Side-chain replacements in a nanobody against a SnoaL-like protein

The target is a SnoaL-like domain-containing protein from Actinomycetota: MTSPLAVITSYFEALEAGDFATVAAMLADDVVWHQPGANRFSGTHHGSAAVGEMIGGMMTVSEGTFALRRNAPLMVNGSVVAAPVRWTARRAGAEMDGVGVDLMRVEDGEVAEVWLFTADPAEEDAFWGSASAGTR

The starting binder is a nanobody: EVQLVESGGGLVQPGGSLRLSCAASGFGFEFFSMSWVRQAPGKGLEWVATIGAFRGTTDYVDSVKGRFTISRDNAKKSLYLQMNSLRAEDTAVYYCAKEDFLFGELDYRGQGTLVTVSS

The two are predicted to dock like this:
């Protein structure tokens, strides 16, 4: 079995390189992803497709500039890895530069569940905007 | 600029098989649900199959279930439709389509690929 540390190291290497095909392959089919706050992406996303659509929405809103990287060494407790992260994004009239933590549970060599924590929920909510009646 | 280029169509006898391909570029292919739609001569567009983003699940119109298989290769930015046990009523121009995040509509932009099933 690949260790949780090795799995999440590989996940961030792929993510930081923009290799989203590899990122997609590393998520469990039934992954559960929890986004903080009260914005259009907030809440629980069930399944690999929903996570992909969430990231696709973030890339659309940020005009392709959304980027997230590790900000400090990974920390491991059993099957859960805590990843301190920093993210940046731009769109017309706005910028976001945030920090937080991803808590990532590994199961069977895949990412099974993620909780994202943000140091500044208000900044993130303002940047992503409120959900509106519209497309899913 | 979004581009979707379909290929793999042709003339085939009933009961035969074809594999359609769609090469995608100009967008983050991995992040979007992708579909095949078709248009028979003189008819409107019919949805055929959808595959979800990333490692998403598949869904099919009832008339093709068990005969057609949609798949994707995120590394190659490609969408596929394996069509088996073809019937005359499958004759159509087939288009691949991207789901639009902002509007929720299918966005098809290619010329399509013609499948003709005939004796």
């Amino acid at each position: 079995m690949t260790s949780p540390l090795a799995v999440i190291t590989s996940y961030f290497e792929a993510l930081e390189a923009g290799d989203f095909a590899t990122v997609a392959a590393m998520l469990a089919d039934d992954v559960v992803w929890h986004q903080p706050g009260a914005n259009r992406f907030s809440g629980t996303h069930h399944g690999s497709a929903a996570v992909g659509e969430m990231i696709g929405g973030m890339m659309t809103v940020s005009e392709g500039t959304f980027a997230l990287r590790r900000n400090a060494p990974l920390m491991v407790n059993g099957s859960v890895v805590a990843a301190p992260v920093r993210w940046t994004a731009r769109r017309a009239g706005a910028e976001m530069d945030g920090v937080g933590v991803d808590l990532m549970r590994v199961e069977d060599g895949e990412v099974a569940e993620v909780w994202l924590f943000t140091a500044d929920p208000a900044e993130e909510d303002a940047f992503w905007g409120s959900a509106s009646a519209g497309t899913r | 600029e979004v581009q979707l280029v379909e290929s793999g169509g042709g003339l085939v006898q009933p009961g035969g098989s074809l594999r359609l391909s769609c090469a995608a570029s100009g967008f983050g292919f991995e992040f979007f649900s992708m579909s095949w739609v078709r248009q028979a001569p003189g008819k409107g567009l019919e949805w055929v199959a959808t595959i979800g983003a990333f490692r998403g699940t598949t869904d099919y119109v009832d008339s093709v279930k068990g005969r057609f298989t949609i798949s994707r290769d995120n590394a190659k930015k490609s969408l596929y439709l394996q069509m088996n046990s073809l019937r005359a009523e499958d004759t159509a121009v087939y288009y691949c389509a991207k789901e639009d995040f902002l509007f929720g509509e299918l966005d098809y932009r290619g010329q399509g690929t013609l499948v003709t099933v005939s004796s």

Residues are numbered sequentially along each chain, not by an antibody scheme. All structures and binding effects here are computed, not measured.

The site is largely helical. Target Phe20, Ala24, Leu27, Val51 and Ile55 offer a nonpolar surface, where Gly52, Gly56 and Gly57 let side chains approach the helix backbone. The target's acidic Asp29, Glu53 and Glu110 lie alongside. Each step makes its replacements in the best design so far, initially the starting nanobody.

We begin with F31R, in CDR1. The predicted verdict is a severely impaired binder. Binder Phe31 rests against target Phe20, Gly52, Ile55 and Gly56, whereas the arginine variant cannot be placed reliably. Burying a charge in this nonpolar patch is probably costly, and Phe31 stays.

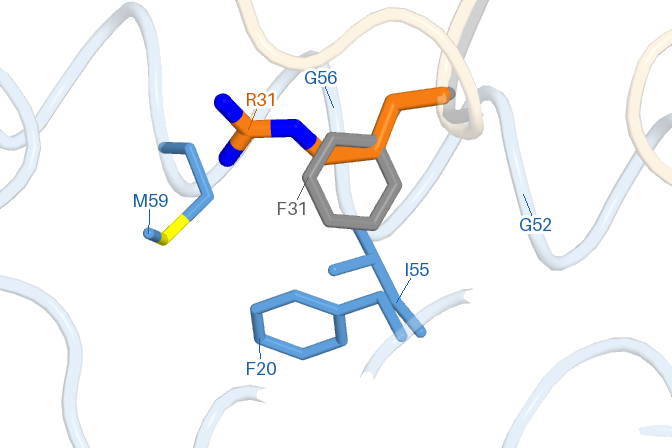
F31R overlaid on the earlier pose, with the old side chain gray, the new one orange, and target Phe20, Gly52, Ile55, Gly56 and Met59 blue. In every panel, a dashed line is a polar contact in that particular model; the description keeps to bonds found in a majority of the models.

With E30W and R55H, the modelled complex is likely far looser than with the best design so far. Binder Glu30 touches target Phe20. Arg55, in CDR2, forms salt bridges with target Asp29 and Glu110 and hydrogen bonds to the backbone of Ala25 and Leu27. No dependable pose emerges for the variant. A short, mostly neutral histidine would struggle to keep those bridges, though the tryptophan may share the blame.

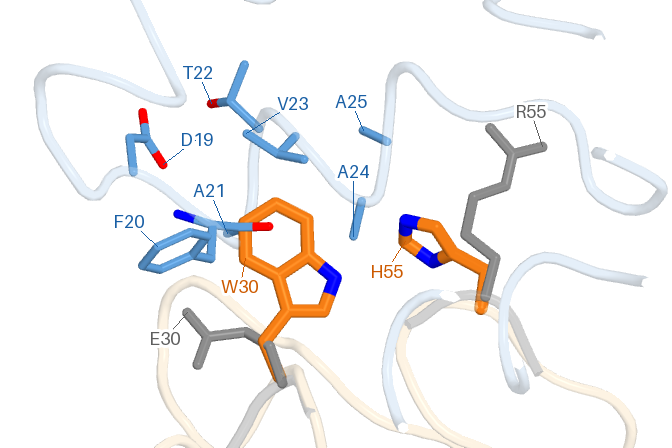
E30W and R55H on the earlier pose, near target Phe20, Ala21, Ala24 and Ala25.

For predicted binding, the pair E30R and L102Y is highly detrimental. It reverses a charge beside target Phe20 and enlarges CDR3's Leu102, which has no stable contact. The variant's placement is uncertain, so the cause remains open.

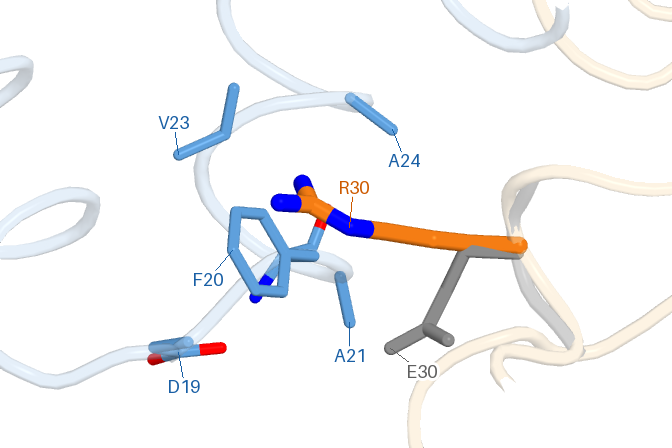
E30R on the earlier pose, beside target Asp19, Phe20 and Ala21.

With F54I, R55Y and G104M, the computed grip loosens sharply. Binder Phe54 nestles among target Ala24, Leu27, Ser48, Val51, Gly52 and Ile55, while binder Gly104 has no regular partner. The new contacts cannot be assigned, but isoleucine may fill the ring's space poorly, and tyrosine lacks the charge of binder Arg55.

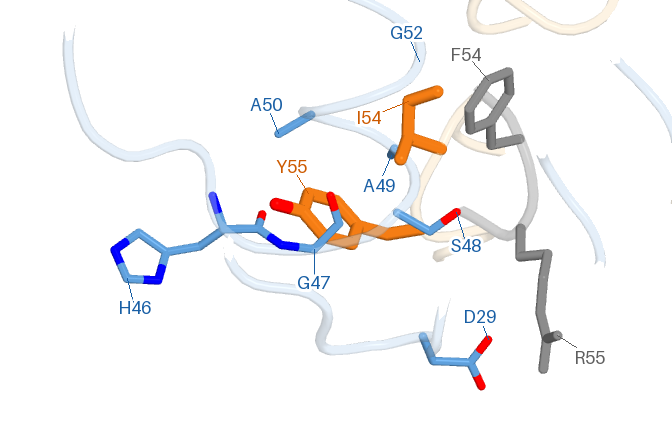
F54I and R55Y on the earlier pose, with target Asp29, Ser48 and Gly52.

Carrying F31N, R55K and F101Y, the binder is predicted to interact much more weakly than the best design so far. Phe101, in CDR3, lies against target Phe41, Gly57 and Thr60, and the variant has no trustworthy pose to compare. Lysine keeps a charge and tyrosine a ring, so the polar asparagine facing target Phe20 and Ile55 is a plausible but unproven culprit.

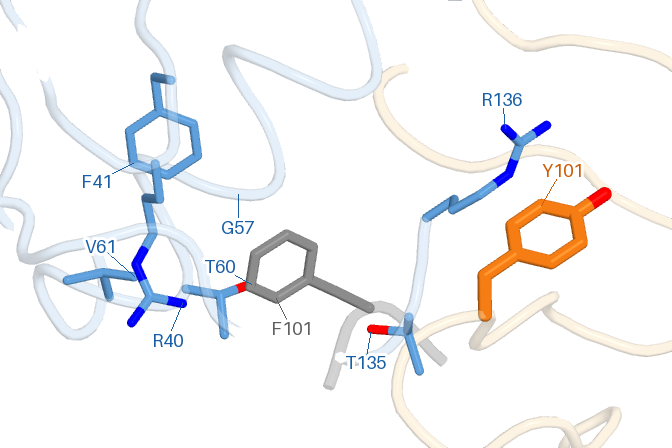
F101Y on the earlier pose, among target Arg40, Phe41, Gly57 and Thr60.

Relative to the best design so far, G28Y is expected to make a far poorer binder. Gly28, in CDR1, has no lasting target contact, and the variant finds no clear position. The new ring may crowd its neighbours or reshape the loop.

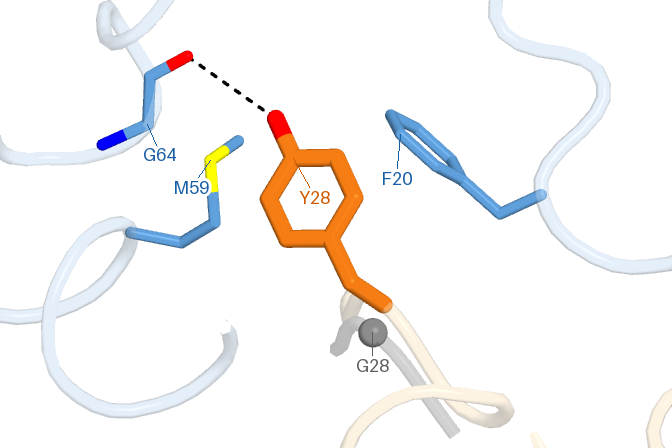
G28Y with target Phe20, Met59 and Gly64.

For R55T, F101D and F103T, the computed verdict is a greatly impaired binder. Threonine cannot replace the salt bridges of binder Arg55, and aspartate puts a charge where a ring meets target Phe41. Binder Phe103 has no consistent contact to lose. Without a credible new pose, these effects cannot be separated.

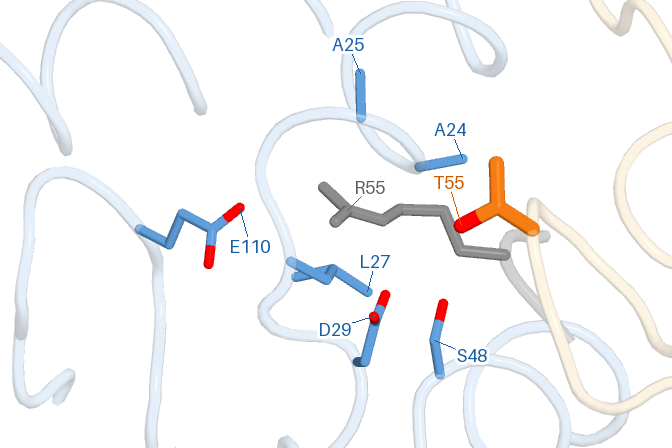
R55T on the earlier pose, near target Asp29, Ser48 and Glu110.

The modelled complex bearing F31M, F32R and G104D is likely much looser than that of the best design so far. Binder Phe32 only grazes target Thr60, so Phe31 is the main contact altered. The variant's geometry is unresolved, and either the lost rings or the added charges could matter.

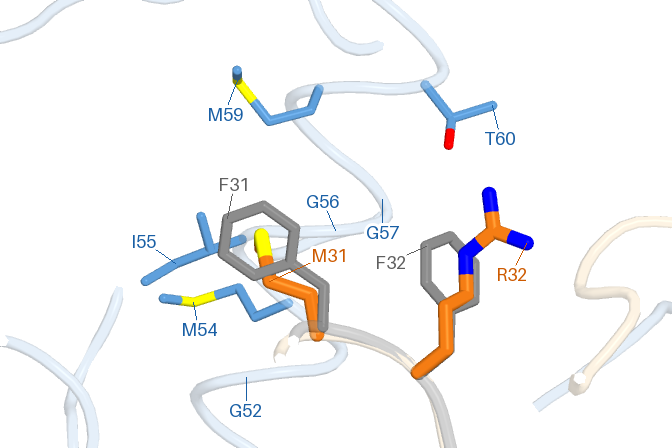
F31M and F32R on the earlier pose, along target Ile55, Gly56, Met59 and Thr60.

As far as predicted binding goes, combining E30H, S33T and L102F is strongly detrimental. Binder Ser33 hydrogen bonds to target Glu53, and threonine's extra methyl might disturb that bond, just as histidine might alter the packing on target Phe20. No reliable pose settles the question. The starting nanobody remains the best design so far.

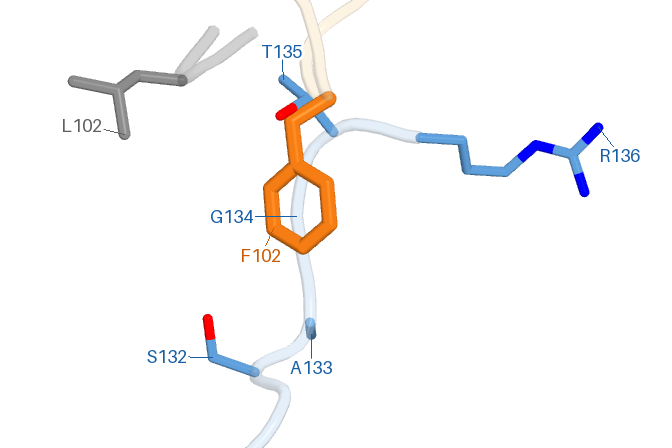
L102F on the earlier pose, beside target residues Ser132 to Arg136.

With F103R, the predicted grip tightens. Neither side chain holds a steady contact with the target, so direct contacts do not explain the gain. Elsewhere, binder Phe32 now meets target Gly56 and binder Leu102 meets target Thr60, which suggests that the loops settle differently. F103R is carried forward.

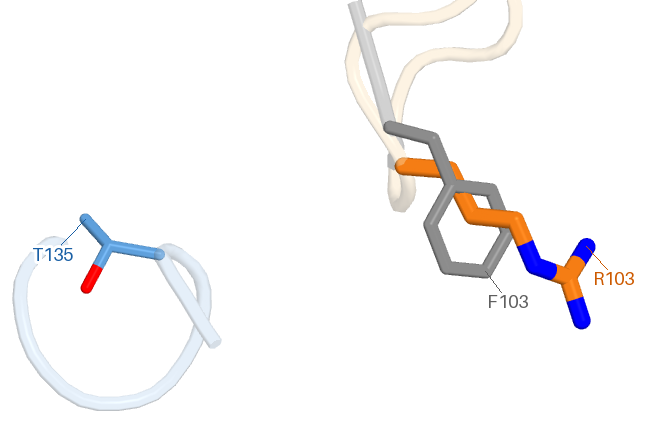
F103R with target Thr135.

Carrying G28Y and F31L, the binder forms a stronger computed interaction than the best design so far. Before this step, binder Phe31 touches target Phe20, Ile55, Gly56 and Met59. Leucine keeps all but Met59, and the binder's new Tyr28 covers target Phe20 and Met59. Binder Glu30 and Phe54 also gain contacts with target Ala21 and Val23, respectively.

Since G28Y fares badly alone, the smaller leucine may be making room for the ring, although binder Arg103 is also new since that attempt. Both replacements are kept.

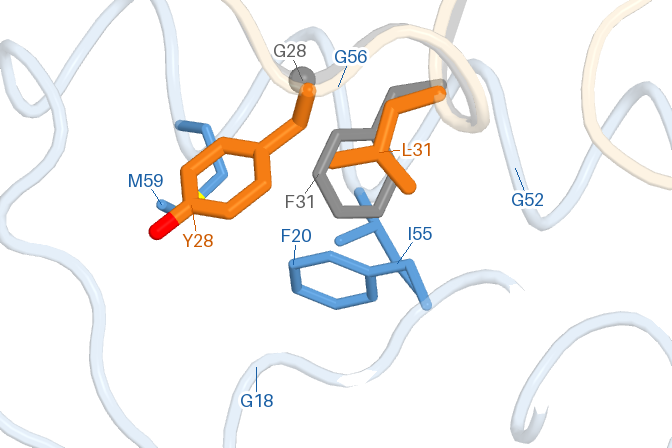
G28Y and F31L against target Phe20, Ile55, Gly56 and Met59.

Compared with this design, R55I makes a far poorer binder in the prediction. Binder Arg55 pairs with target Asp29 and Glu110 and hydrogen bonds to the Ala25 backbone. An isoleucine side chain can do neither, and the variant has no well-defined pose. This lone replacement is the clearest sign that those polar contacts matter.

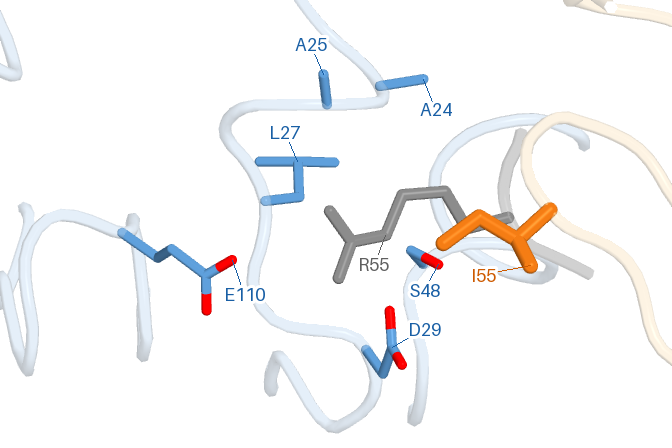
R55I near target Ala25, Asp29, Ser48 and Glu110.

For G52W, in CDR2, the predicted verdict is a badly impaired binder. The binder's Gly52 just brushes target Ala49 and Glu53. There is probably no room for tryptophan here, though the variant cannot be positioned well enough to show a clash. Glycine stays.

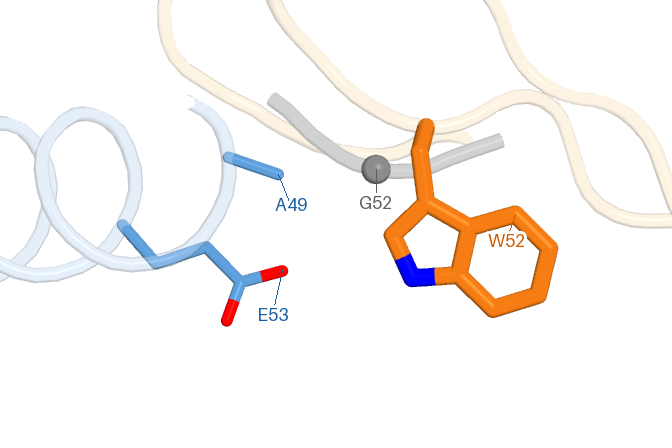
G52W with target Ala49 and Glu53.

With L31F, E99L and R103Y, the complex is expected to be far looser than with the best design so far. Replacing binder Glu99 removes a negative charge near target Glu53, which might seem helpful. However, the step also restores the binder's possibly crowded pairing of Tyr28 and Phe31 over target Phe20, and gives up binder Arg103. No convincing pose distinguishes these effects, and none of the replacements is kept.

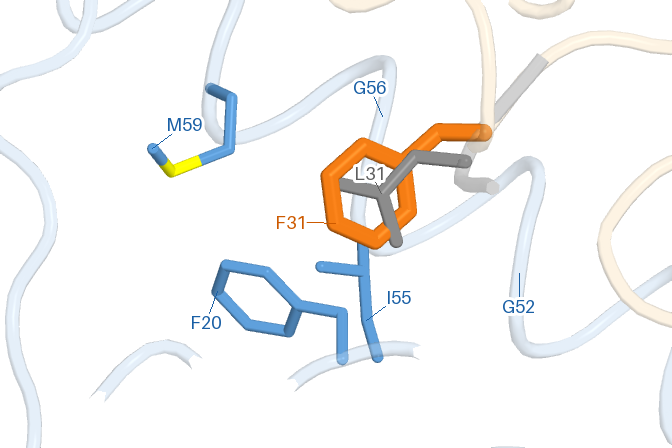
L31F among target Phe20, Ile55, Gly56 and Met59.

For predicted binding, the combination of R55K, F101W and L102E is beneficial. Binder Lys55 preserves the salt bridges to target Asp29 and Glu110, and hydrogen bonds to the backbone of Leu27 in place of Ala25. Binder Trp101 retains the packing on target Phe41, Gly57 and Thr60, extends to Arg40, Val61 and Arg136, and hydrogen bonds to the Glu53 backbone, which a phenylalanine ring cannot do.

Binder Glu102 trades leucine's contact with target Thr60 for a salt bridge to Arg40, packing on Thr135 and a backbone hydrogen bond with Arg136. Binder Glu99 also no longer sits close to target Glu53. No single replacement can take the credit, and all three are carried forward.

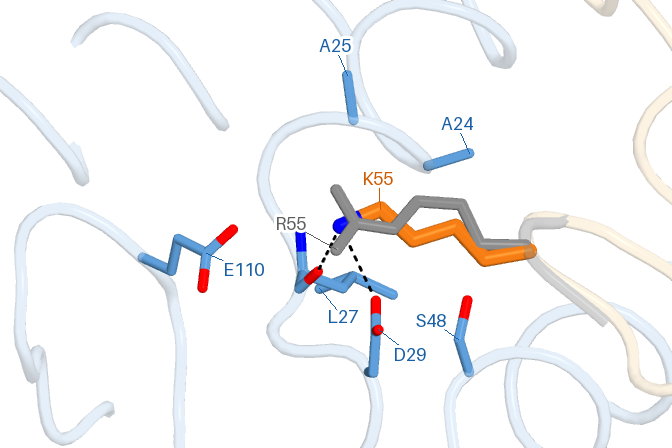
R55K with target Leu27, Asp29, Ser48 and Glu110.

The best design overall carries G28Y, F31L, R55K, F101W, L102E and F103R. Its interface is modelled with confidence, and it is predicted to bind far better than the start: EVQLVESGGGLVQPGGSLRLSCAASGFYFELFSMSWVRQAPGKGLEWVATIGAFKGTTDYVDSVKGRFTISRDNAKKSLYLQMNSLRAEDTAVYYCAKEDWERGELDYRGQGTLVTVSS

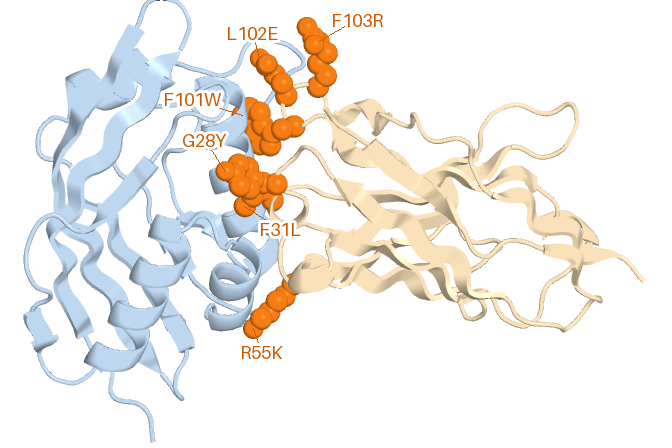
The final complex, with the target pale blue, the binder pale orange and the side chains that differ from the start as orange spheres.

Against this target, the predictions favor nonpolar cover for the helical surface: binder Tyr28 together with Leu31 around target Phe20, and binder Phe54 against target Leu27, Val51 and Ile55. They favor a long, positive side chain at binder position 55, facing target Asp29 and Glu110, and they retain binder Ser33 as a partner for target Glu53. In CDR3, the preferred combination puts a broad aromatic, Trp101, on target Phe41, with binder Glu99 and Glu102 pairing with target Arg136 and Arg40, respectively. Arginine is preferred to phenylalanine at binder position 103, apparently for indirect reasons.

On the binder, the predictions argue against arginine at 31, bulk at 52, loss of the positive charge at 55 and, more tentatively, aromatic rings at both 28 and 31.